Mutating a minibinder against a phosphotyrosine protein phosphatase I domain-containing protein

The target is a phosphotyrosine protein phosphatase I domain-containing protein from a Dehalococcoidia bacterium.

Target sequence: MNTQHDKKSILFVCSGNTCRSPLAKVILEQKLKARGQLDRFQVDSAAYDGPTHQWASINARRAVRILFGDDLLASHNAKRLTPDLVEQSDLILVMEATMKTGLPSQKTWTLKEYGGGSGDVADLFGDSLEVYLNRAHEISRALEDILLKLG

Starting minibinder: RLRERLTPELAVELLKRKARERGVPAAESVTAADLELVPRDDEDGEAIVATVDTADGTEYSFYFFFDDDGEPGVFMAPASERV

This is the structural model for those sequences.
Amino acid sequence: MNTQHDKKSILFVCSGNTCRSPLAKVILEQKLKARGQLDRFQVDSAAYDGPTHQWASINARRAVRILFGDDLLASHNAKRLTPDLVEQSDLILVMEATMKTGLPSQKTWTLKEYGGGSGDVADLFGDSLEVYLNRAHEISRALEDILLKLG
Amino acid sequence: RLRERLTPELAVELLKRKARERGVPAAESVTAADLELVPRDDEDGEAIVATVDTADGTEYSFYFFFDDDGEPGVFMAPASERV
């Protein structure tokens, strides 16, 4: 038996897979764990434009340590979005509307629109730790709305 | 260590400033005696959390940390949205 039908596969996508999508992945995993639902989902993340670095950005890693008290991104390795990842995913959540290009429209949404909102989650190049914390909170708020739909 | 730098008085100063920035005036009545500062438990963690009930009935978490300049800073979020 090799079916994964018991788990819903969710894929987060941002440009480089070093900040926004790794943050979304670990934030959703922690929210699911707190609800006793982590084993019902397979959560992953990937780079739309290809990674320029192998690991999560320093300030993304610091943000999760501050928010969770745990170094949840310490072992993160950035990876490129592949056709296999796209096909395997039940739901694809991209940080910016332009990242929908080339992805199956029936399962691809921006993070904010899937939760009933609008707009992009902006990139974090060169920004301060406080901007990273604000962006993580923005993602967390969107994920609360999304959890209502994941039922 | 953040716990050596973050006195209750400094924590109240930082949290009141952040609450003012965020338009949460109910937190401005918090005193050092009201504040329970709880260290985050991680290997390299220099973060401390305080949770505060405000007059509007909303509970907020304040996360204290060393900012990019090495000074104590604070991040504020409703406790219901704690990650």

All structures and outcomes here are computed predictions, unconfirmed by experiment.

1. So here's the deal with p.Phe75Leu: it is predicted to bind far worse than the starting design, our baseline. Binder Phe75, on strand 3, lies against target Leu67, Leu133, Asn134 and His137. The mutant cannot be placed reliably on the target. Leucine is still hydrophobic, so the likely problem is shape: it lacks the broad ring that spans this patch. Phe75 stays.

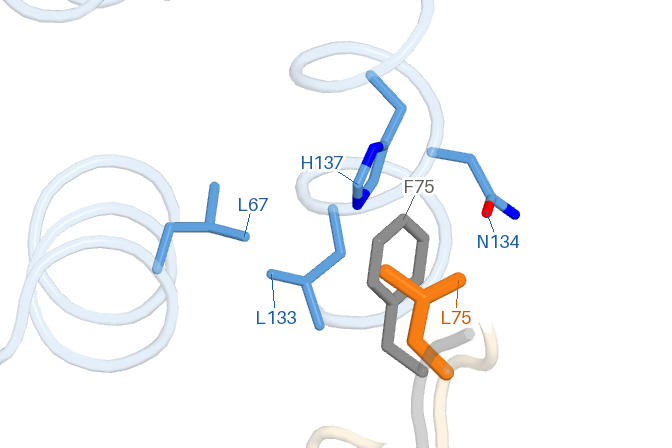
The p.Phe75Leu site, with the old side chain in gray, the new one in orange, and target Leu67, Leu133, Asn134 and His137 in blue. Each close-up shows one of several predicted models, with close polar atoms joined by dashes; the text counts only contacts that most of the models share.

2. Predicted affinity following p.Gly45Glu + p.Tyr63Val + p.Ala77Asn turns out far lower. In the baseline, Tyr63 on strand 2 covers target Ile66 and Leu67, Ala77 on strand 3 meets target His137, and loop residue Gly45 has no stable partner. No trustworthy bound structure emerges for the mutant. Shrinking Tyr63 plausibly uncovers hydrophobic surface, but the mutations come together and none can be singled out. All are dropped.

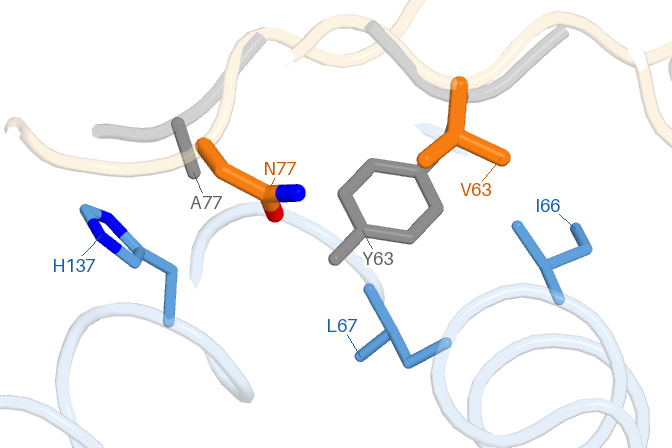
The p.Tyr63Val + p.Ala77Asn mutations laid onto the baseline's pose, with target Ile66, Leu67 and His137.

3. The modelled affinity of p.Asp42Gln, set against the baseline, comes out behind. The mutation removes a negative charge from a binder loop and leaves the binding geometry uncertain. Asp42 has no lasting contact with the target, so contacts do not explain the loss. The aspartate is kept.

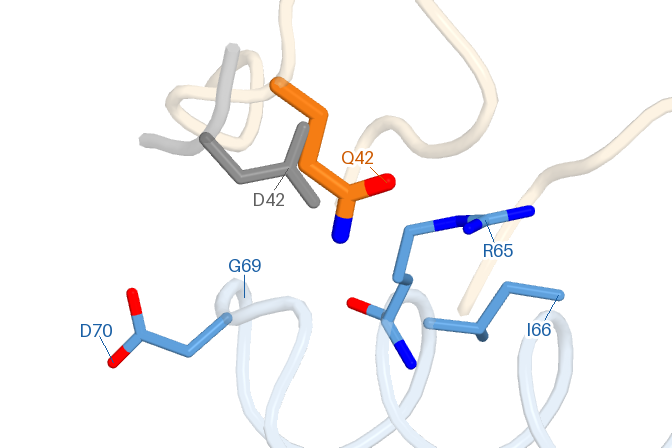
The p.Asp42Gln site, with target Arg65, Ile66, Gly69 and Asp70.

4. With p.Arg40Lys + p.Asp44Glu, the prediction is that it binds about the same. Binder Arg40 hydrogen-bonds to the backbone of target Ile66 and Leu67 and rests on target Phe68. Lysine, also long and positive, keeps all but the Ile66 bond. In the same binder loop, position 44 loses a glancing contact with target Arg65, while elsewhere binder Arg22 gains a salt bridge to target Glu130. These conservative changes seem tolerated, but the baseline stands.

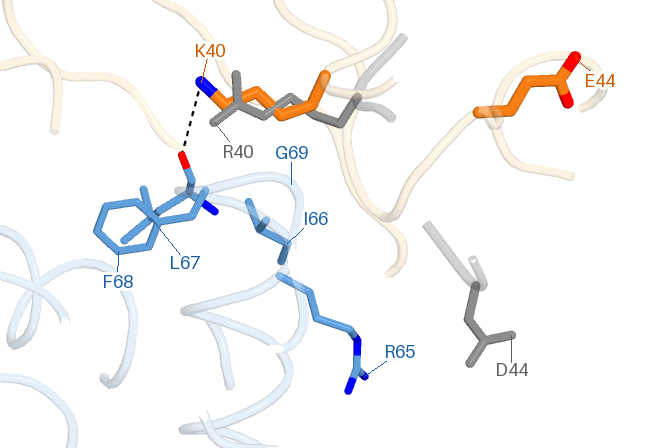
The p.Arg40Lys + p.Asp44Glu sites, with target Arg65, Ile66, Leu67, Phe68 and Gly69.

5. Computed affinity following p.Ala47Phe + p.Phe65Tyr turns out far lower. Binder Ala47, in a loop, sits against target Ile66, and binder Phe65, on strand 2, nestles among target Ile66, Leu129 and Leu133. The mutant has no dependable placement. A ring may not fit where alanine's methyl group does, or the new hydroxyl may be costly to bury; this pair alone cannot tell us which. Neither is adopted here.

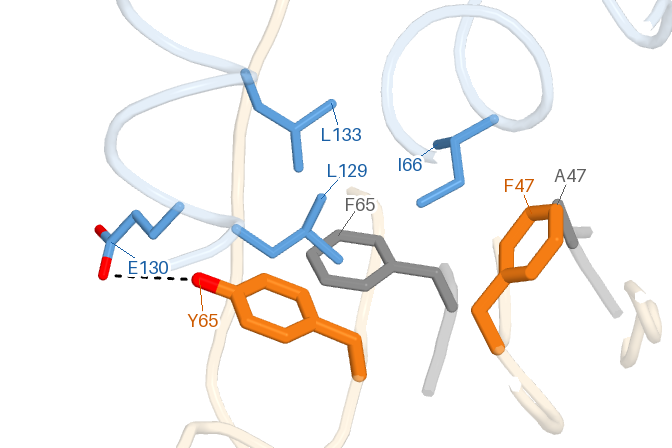
The p.Ala47Phe + p.Phe65Tyr sites, with target Ile66, Leu129, Glu130 and Leu133.

6. Set against the baseline, the predicted affinity of p.Phe65Met comes out far behind. The ring lying on target Ile66, Leu129 and Leu133 becomes a flexible chain, and the complex is no longer modelled with confidence. Methionine is nonpolar too, which suggests that this patch needs a flat, rigid partner as well as a greasy one. The mutation is discarded.

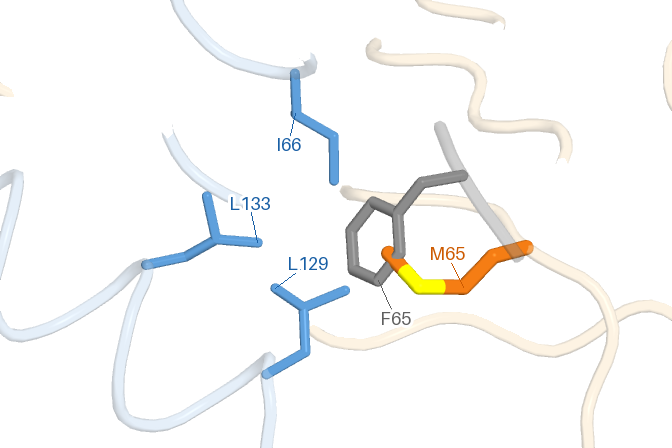
The p.Phe65Met site, with target Ile66, Leu129 and Leu133.

7. Here's the deal with p.Phe66Leu: it is expected to bind better. This strand 2 residue hydrogen-bonds to target Arg62 through its backbone, which leucine does too. The differences appear elsewhere: binder Asp68 trades its salt bridge with target Arg62 for a hydrogen bond to target Asn59, and binder Arg40 gains contact with target Gly69. The benefit may therefore be indirect, through how the strand and nearby loops settle. This mutant becomes the baseline.

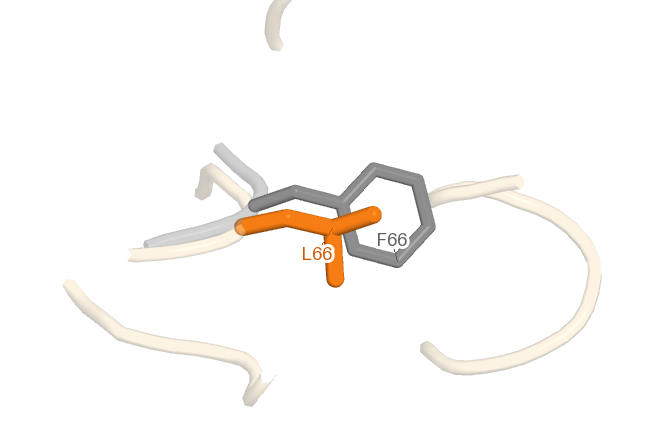
The p.Phe66Leu site, with no target residue near enough to draw.

8. Modelled affinity following p.Phe65Tyr + p.Ala77Ile + p.Glu81Asp turns out higher. Binder Tyr65 keeps the ring's contacts with target Ile66, Leu129 and Leu133, and binder Ile77 offers target His137 a larger nonpolar surface. Binder loop residue 81 keeps its hydrogen bond to that histidine and now leans on it, though its salt bridge to target Arg141 is absent in this model. No single mutation earns the credit, and all three enter the baseline. Since tyrosine is tolerated here, p.Ala47Phe becomes the likelier culprit in mutant 5.

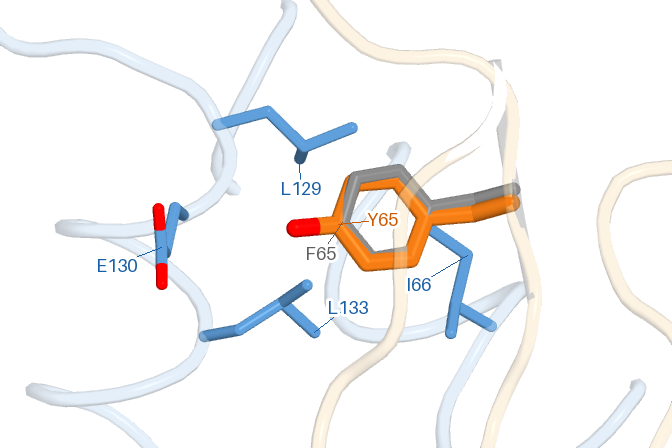
The p.Phe65Tyr site, with target Ile66, Leu129, Glu130 and Leu133.

9. The computed affinity of p.Tyr65Arg comes out far behind the new baseline. Arginine would bring a charge among target Ile66, Leu129 and Leu133, none of whose side chains can compensate it, and no convincing bound arrangement is found. Together with the methionine result, this points to a need for an aromatic ring at binder position 65. Tyr65 remains.

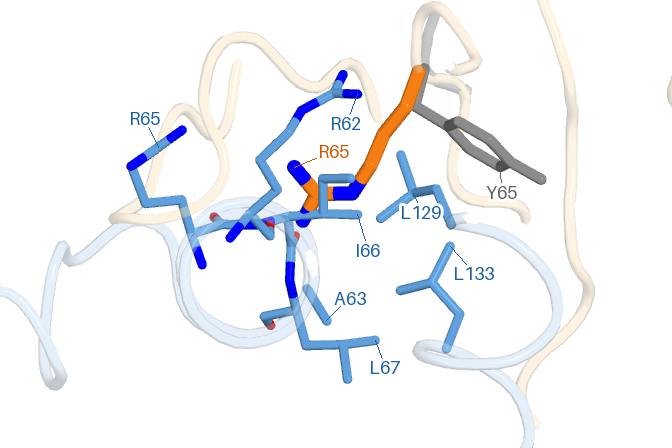
The p.Tyr65Arg mutation laid onto the baseline's pose, with target residues including Ile66, Leu67, Leu129 and Leu133.

10. As for p.Ile77His, it is predicted to bind worse. Either side chain touches target His137, and the mutant even adds hydrogen bonds from the backbone of binder Arg82 to target Lys31 and Ser140. Perhaps the more polar imidazole suits this spot less well than an aliphatic group does. Notice that extra contacts need not mean a better design. Ile77 is retained.

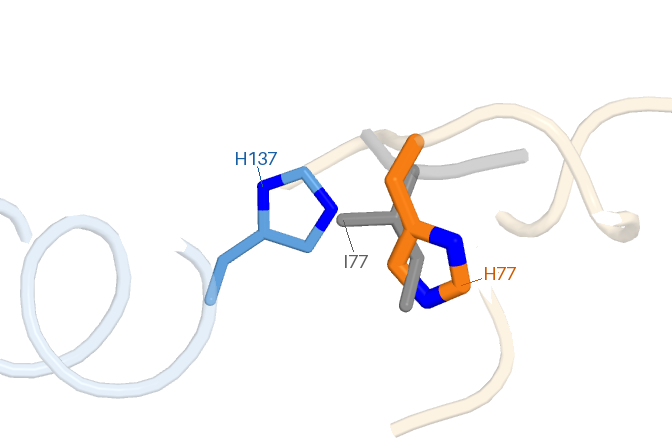
The p.Ile77His site, with target His137.

11. Predicted affinity following p.Glu46Gly + p.Arg82Pro turns out essentially unchanged. Both are loop positions. Binder Glu46 forms salt bridges with target Arg62 and Arg65, whereas glycine only grazes the surface, and binder Arg40 also slips off target Phe68 and Gly69. In exchange, the backbone of binder Pro82 hydrogen-bonds to target Lys31 and Ser140, and target Arg62 finds new partners in binder Asp68 and the backbone of binder Asp67. Losses and gains may cancel. The baseline does not change.

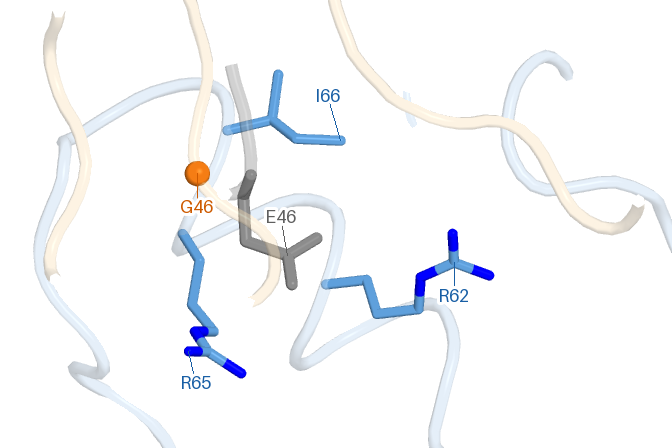
The p.Glu46Gly site, with target Arg62, Arg65 and Ile66.

12. The expected affinity of p.Tyr63Ala, set against the baseline, comes out far behind. Tyrosine covers target Ile66 and Leu67, while alanine scarcely reaches Ile66. The disturbance spreads: binder Phe75 loses target Asn134, binder Ile77 loses target His137, and binder Asp68 loses target Asn59. New contacts, including salt bridges to target Arg62 and Lys31, do not make up for this. The large side chain appears to help seat the whole sheet, and it stays.

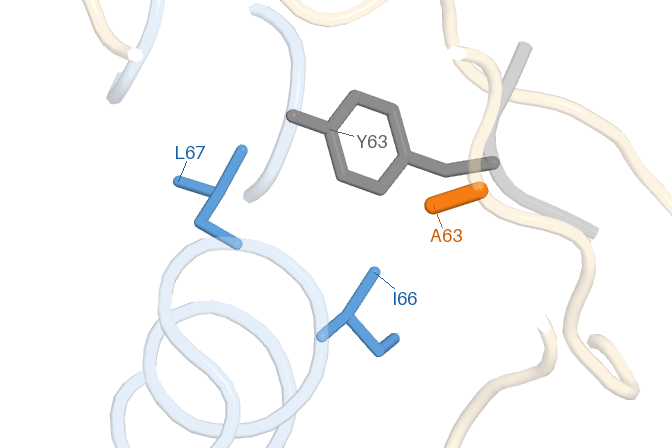
The p.Tyr63Ala site, with target Ile66 and Leu67.

13. So here's the deal with p.Tyr63Met + p.Asp68Thr: it is modelled to bind far worse. The ring over target Ile66 and Leu67 goes, as does binder Asp68, a loop residue that touches target Ser128 and hydrogen-bonds to target Asn59 and the backbone of target Leu129. The mutant's position is too uncertain to read contacts from. The result fits the other replacements of Tyr63, although the uncharged threonine may also contribute. Both mutations are rejected.

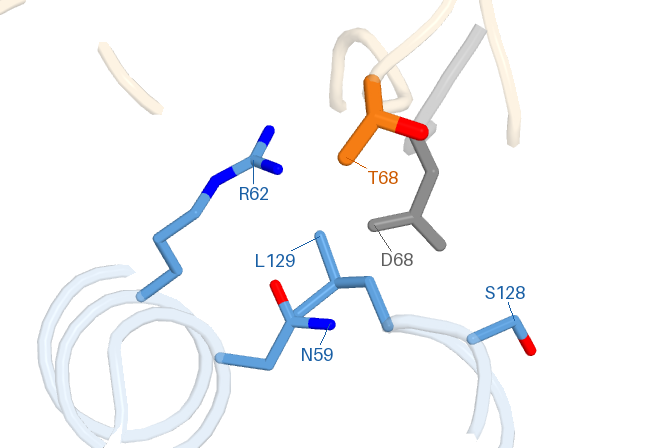
The p.Asp68Thr site, with target Asn59, Arg62, Ser128 and Leu129.

14. Computed affinity following p.Leu66Tyr + p.Pro78Phe turns out lower. Binder position 66 keeps its backbone bond to target Arg62, and position 78, on strand 3, loses a faint contact with target His137. Binder Glu46 gives up its salt bridges, while binder Asp67 and Asp68 engage target Arg62. Neither new ring finds a target surface to cover, so their bulk may simply perturb the sheet. The baseline holds.

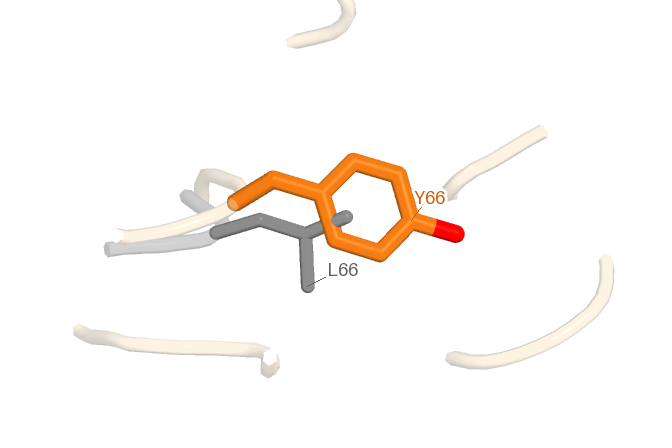
The p.Leu66Tyr site, with no target residue within drawing range.

15. Against the baseline, the predicted affinity of p.Asp44Leu + p.Val83Ile comes out ahead. Binder Asp44 has no steady partner, but leucine lies along target Arg65, Gly69 and Asp70, and the swap removes a negative charge near that target aspartate. At the binder's C terminus, residue 83 shifts from target Gln30, Lys31 and Phe68 to target Leu67, Phe68 and Ser140. Binder Asp41 also takes over from Arg40 against target Gly69. Added nonpolar packing at the rim is a plausible cause, though each mutation's share is unknown. Both join the baseline.

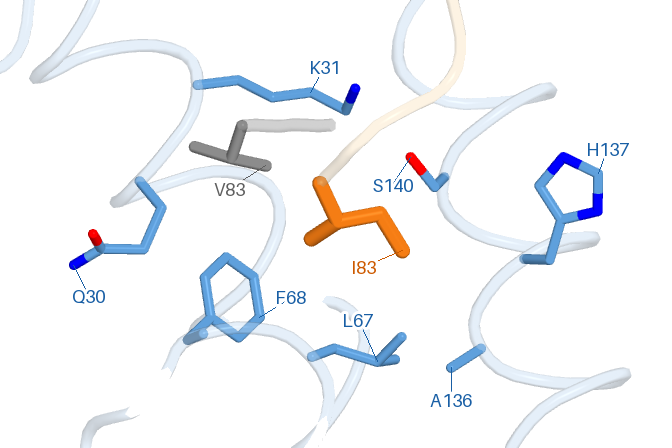
The p.Val83Ile site, with target residues including Gln30, Lys31, Leu67, Phe68 and Ser140.

16. With p.Ala50Tyr + p.Ser80Gly, the prediction is that it binds far worse. Neither binder position, 50 on strand 1 or 80 in a loop, holds a target contact before or after, so direct contacts give no explanation. Yet binder Arg40 loses target Phe68, and binder Asp41 and Leu44 lose target Gly69. Tyrosine might strain the fold, or glycine might loosen the tail. Neither is carried forward.

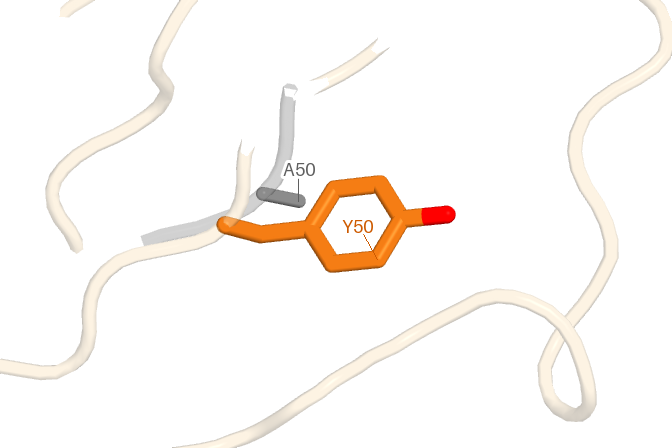
The p.Ala50Tyr site, with no target residue close enough to show.

17. Modelled affinity following p.Arg40Leu + p.Glu46Trp + p.Tyr65Phe turns out lower. Binder Leu40 touches target Gly69 but cannot supply arginine's hydrogen bond to the backbone of target Leu67. Binder Trp46 forfeits the salt bridges to target Arg62 and Arg65 and spreads over target Arg65, Gly69, Asp70 and Asp71, apparently displacing binder Leu44. Binder Phe65 keeps the same partners as tyrosine. The loop mutations are thus the likelier cause, though they are not isolated, and all three are dropped.

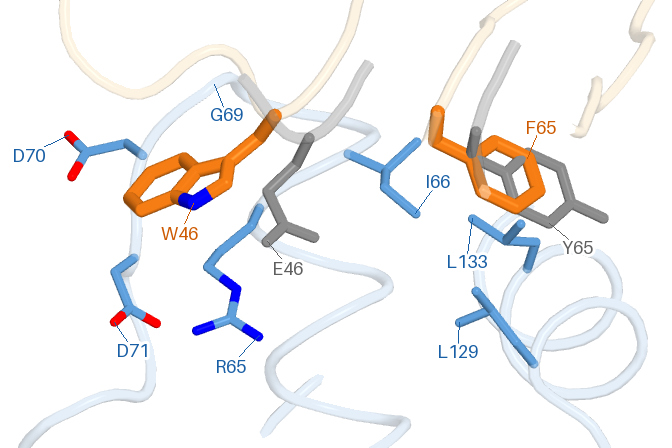
The p.Glu46Trp + p.Tyr65Phe sites, with target Arg65, Ile66, Gly69, Asp70, Asp71, Leu129 and Leu133.

The best design overall is mutant 15, which carries p.Asp44Leu + p.Phe65Tyr + p.Phe66Leu + p.Ala77Ile + p.Glu81Asp + p.Val83Ile. It is predicted to bind far better than the starting design, and its interface is modelled with confidence.

Final sequence: RLRERLTPELAVELLKRKARERGVPAAESVTAADLELVPRDDELGEAIVATVDTADGTEYSFYFYLDDDGEPGVFMIPASDRI

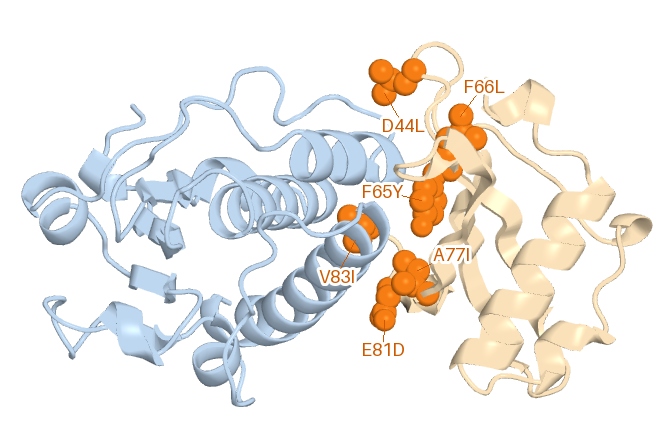
The whole final complex, with the target in pale blue, the binder in pale orange and the side chains that differ from the start as orange spheres.

What does this target want from a binder? The predictions favor aromatic rings, presented on a sheet, over the hydrophobic helical patch formed by target Ile66, Leu67, Leu129 and Leu133. On the binder, that means tyrosine at 63, tyrosine or phenylalanine at 65, and phenylalanine at 75. Around this core they favor leucine at 66 and, on the evidence of combined mutations, aliphatic side chains at 44, 77 and 83, with 47 probably best kept small.

The favored design also has a polar rim. Binder Arg40 hydrogen-bonds to the backbone of target Leu67, and binder Asp68 to target Asn59 and the backbone of target Leu129. In the final model, binder Lys18 pairs with target Glu130, binder Asp81 with target His137 and Arg141, and binder Glu46 with target Arg62 and Arg65, although that last pairing seems replaceable.

Above all, the predictions argue against replacing a core ring with a smaller, flexible or charged side chain. They also disfavor histidine at binder position 77 and glutamine at 42, and every combination that adds a bulky aromatic residue outside the core fares worse.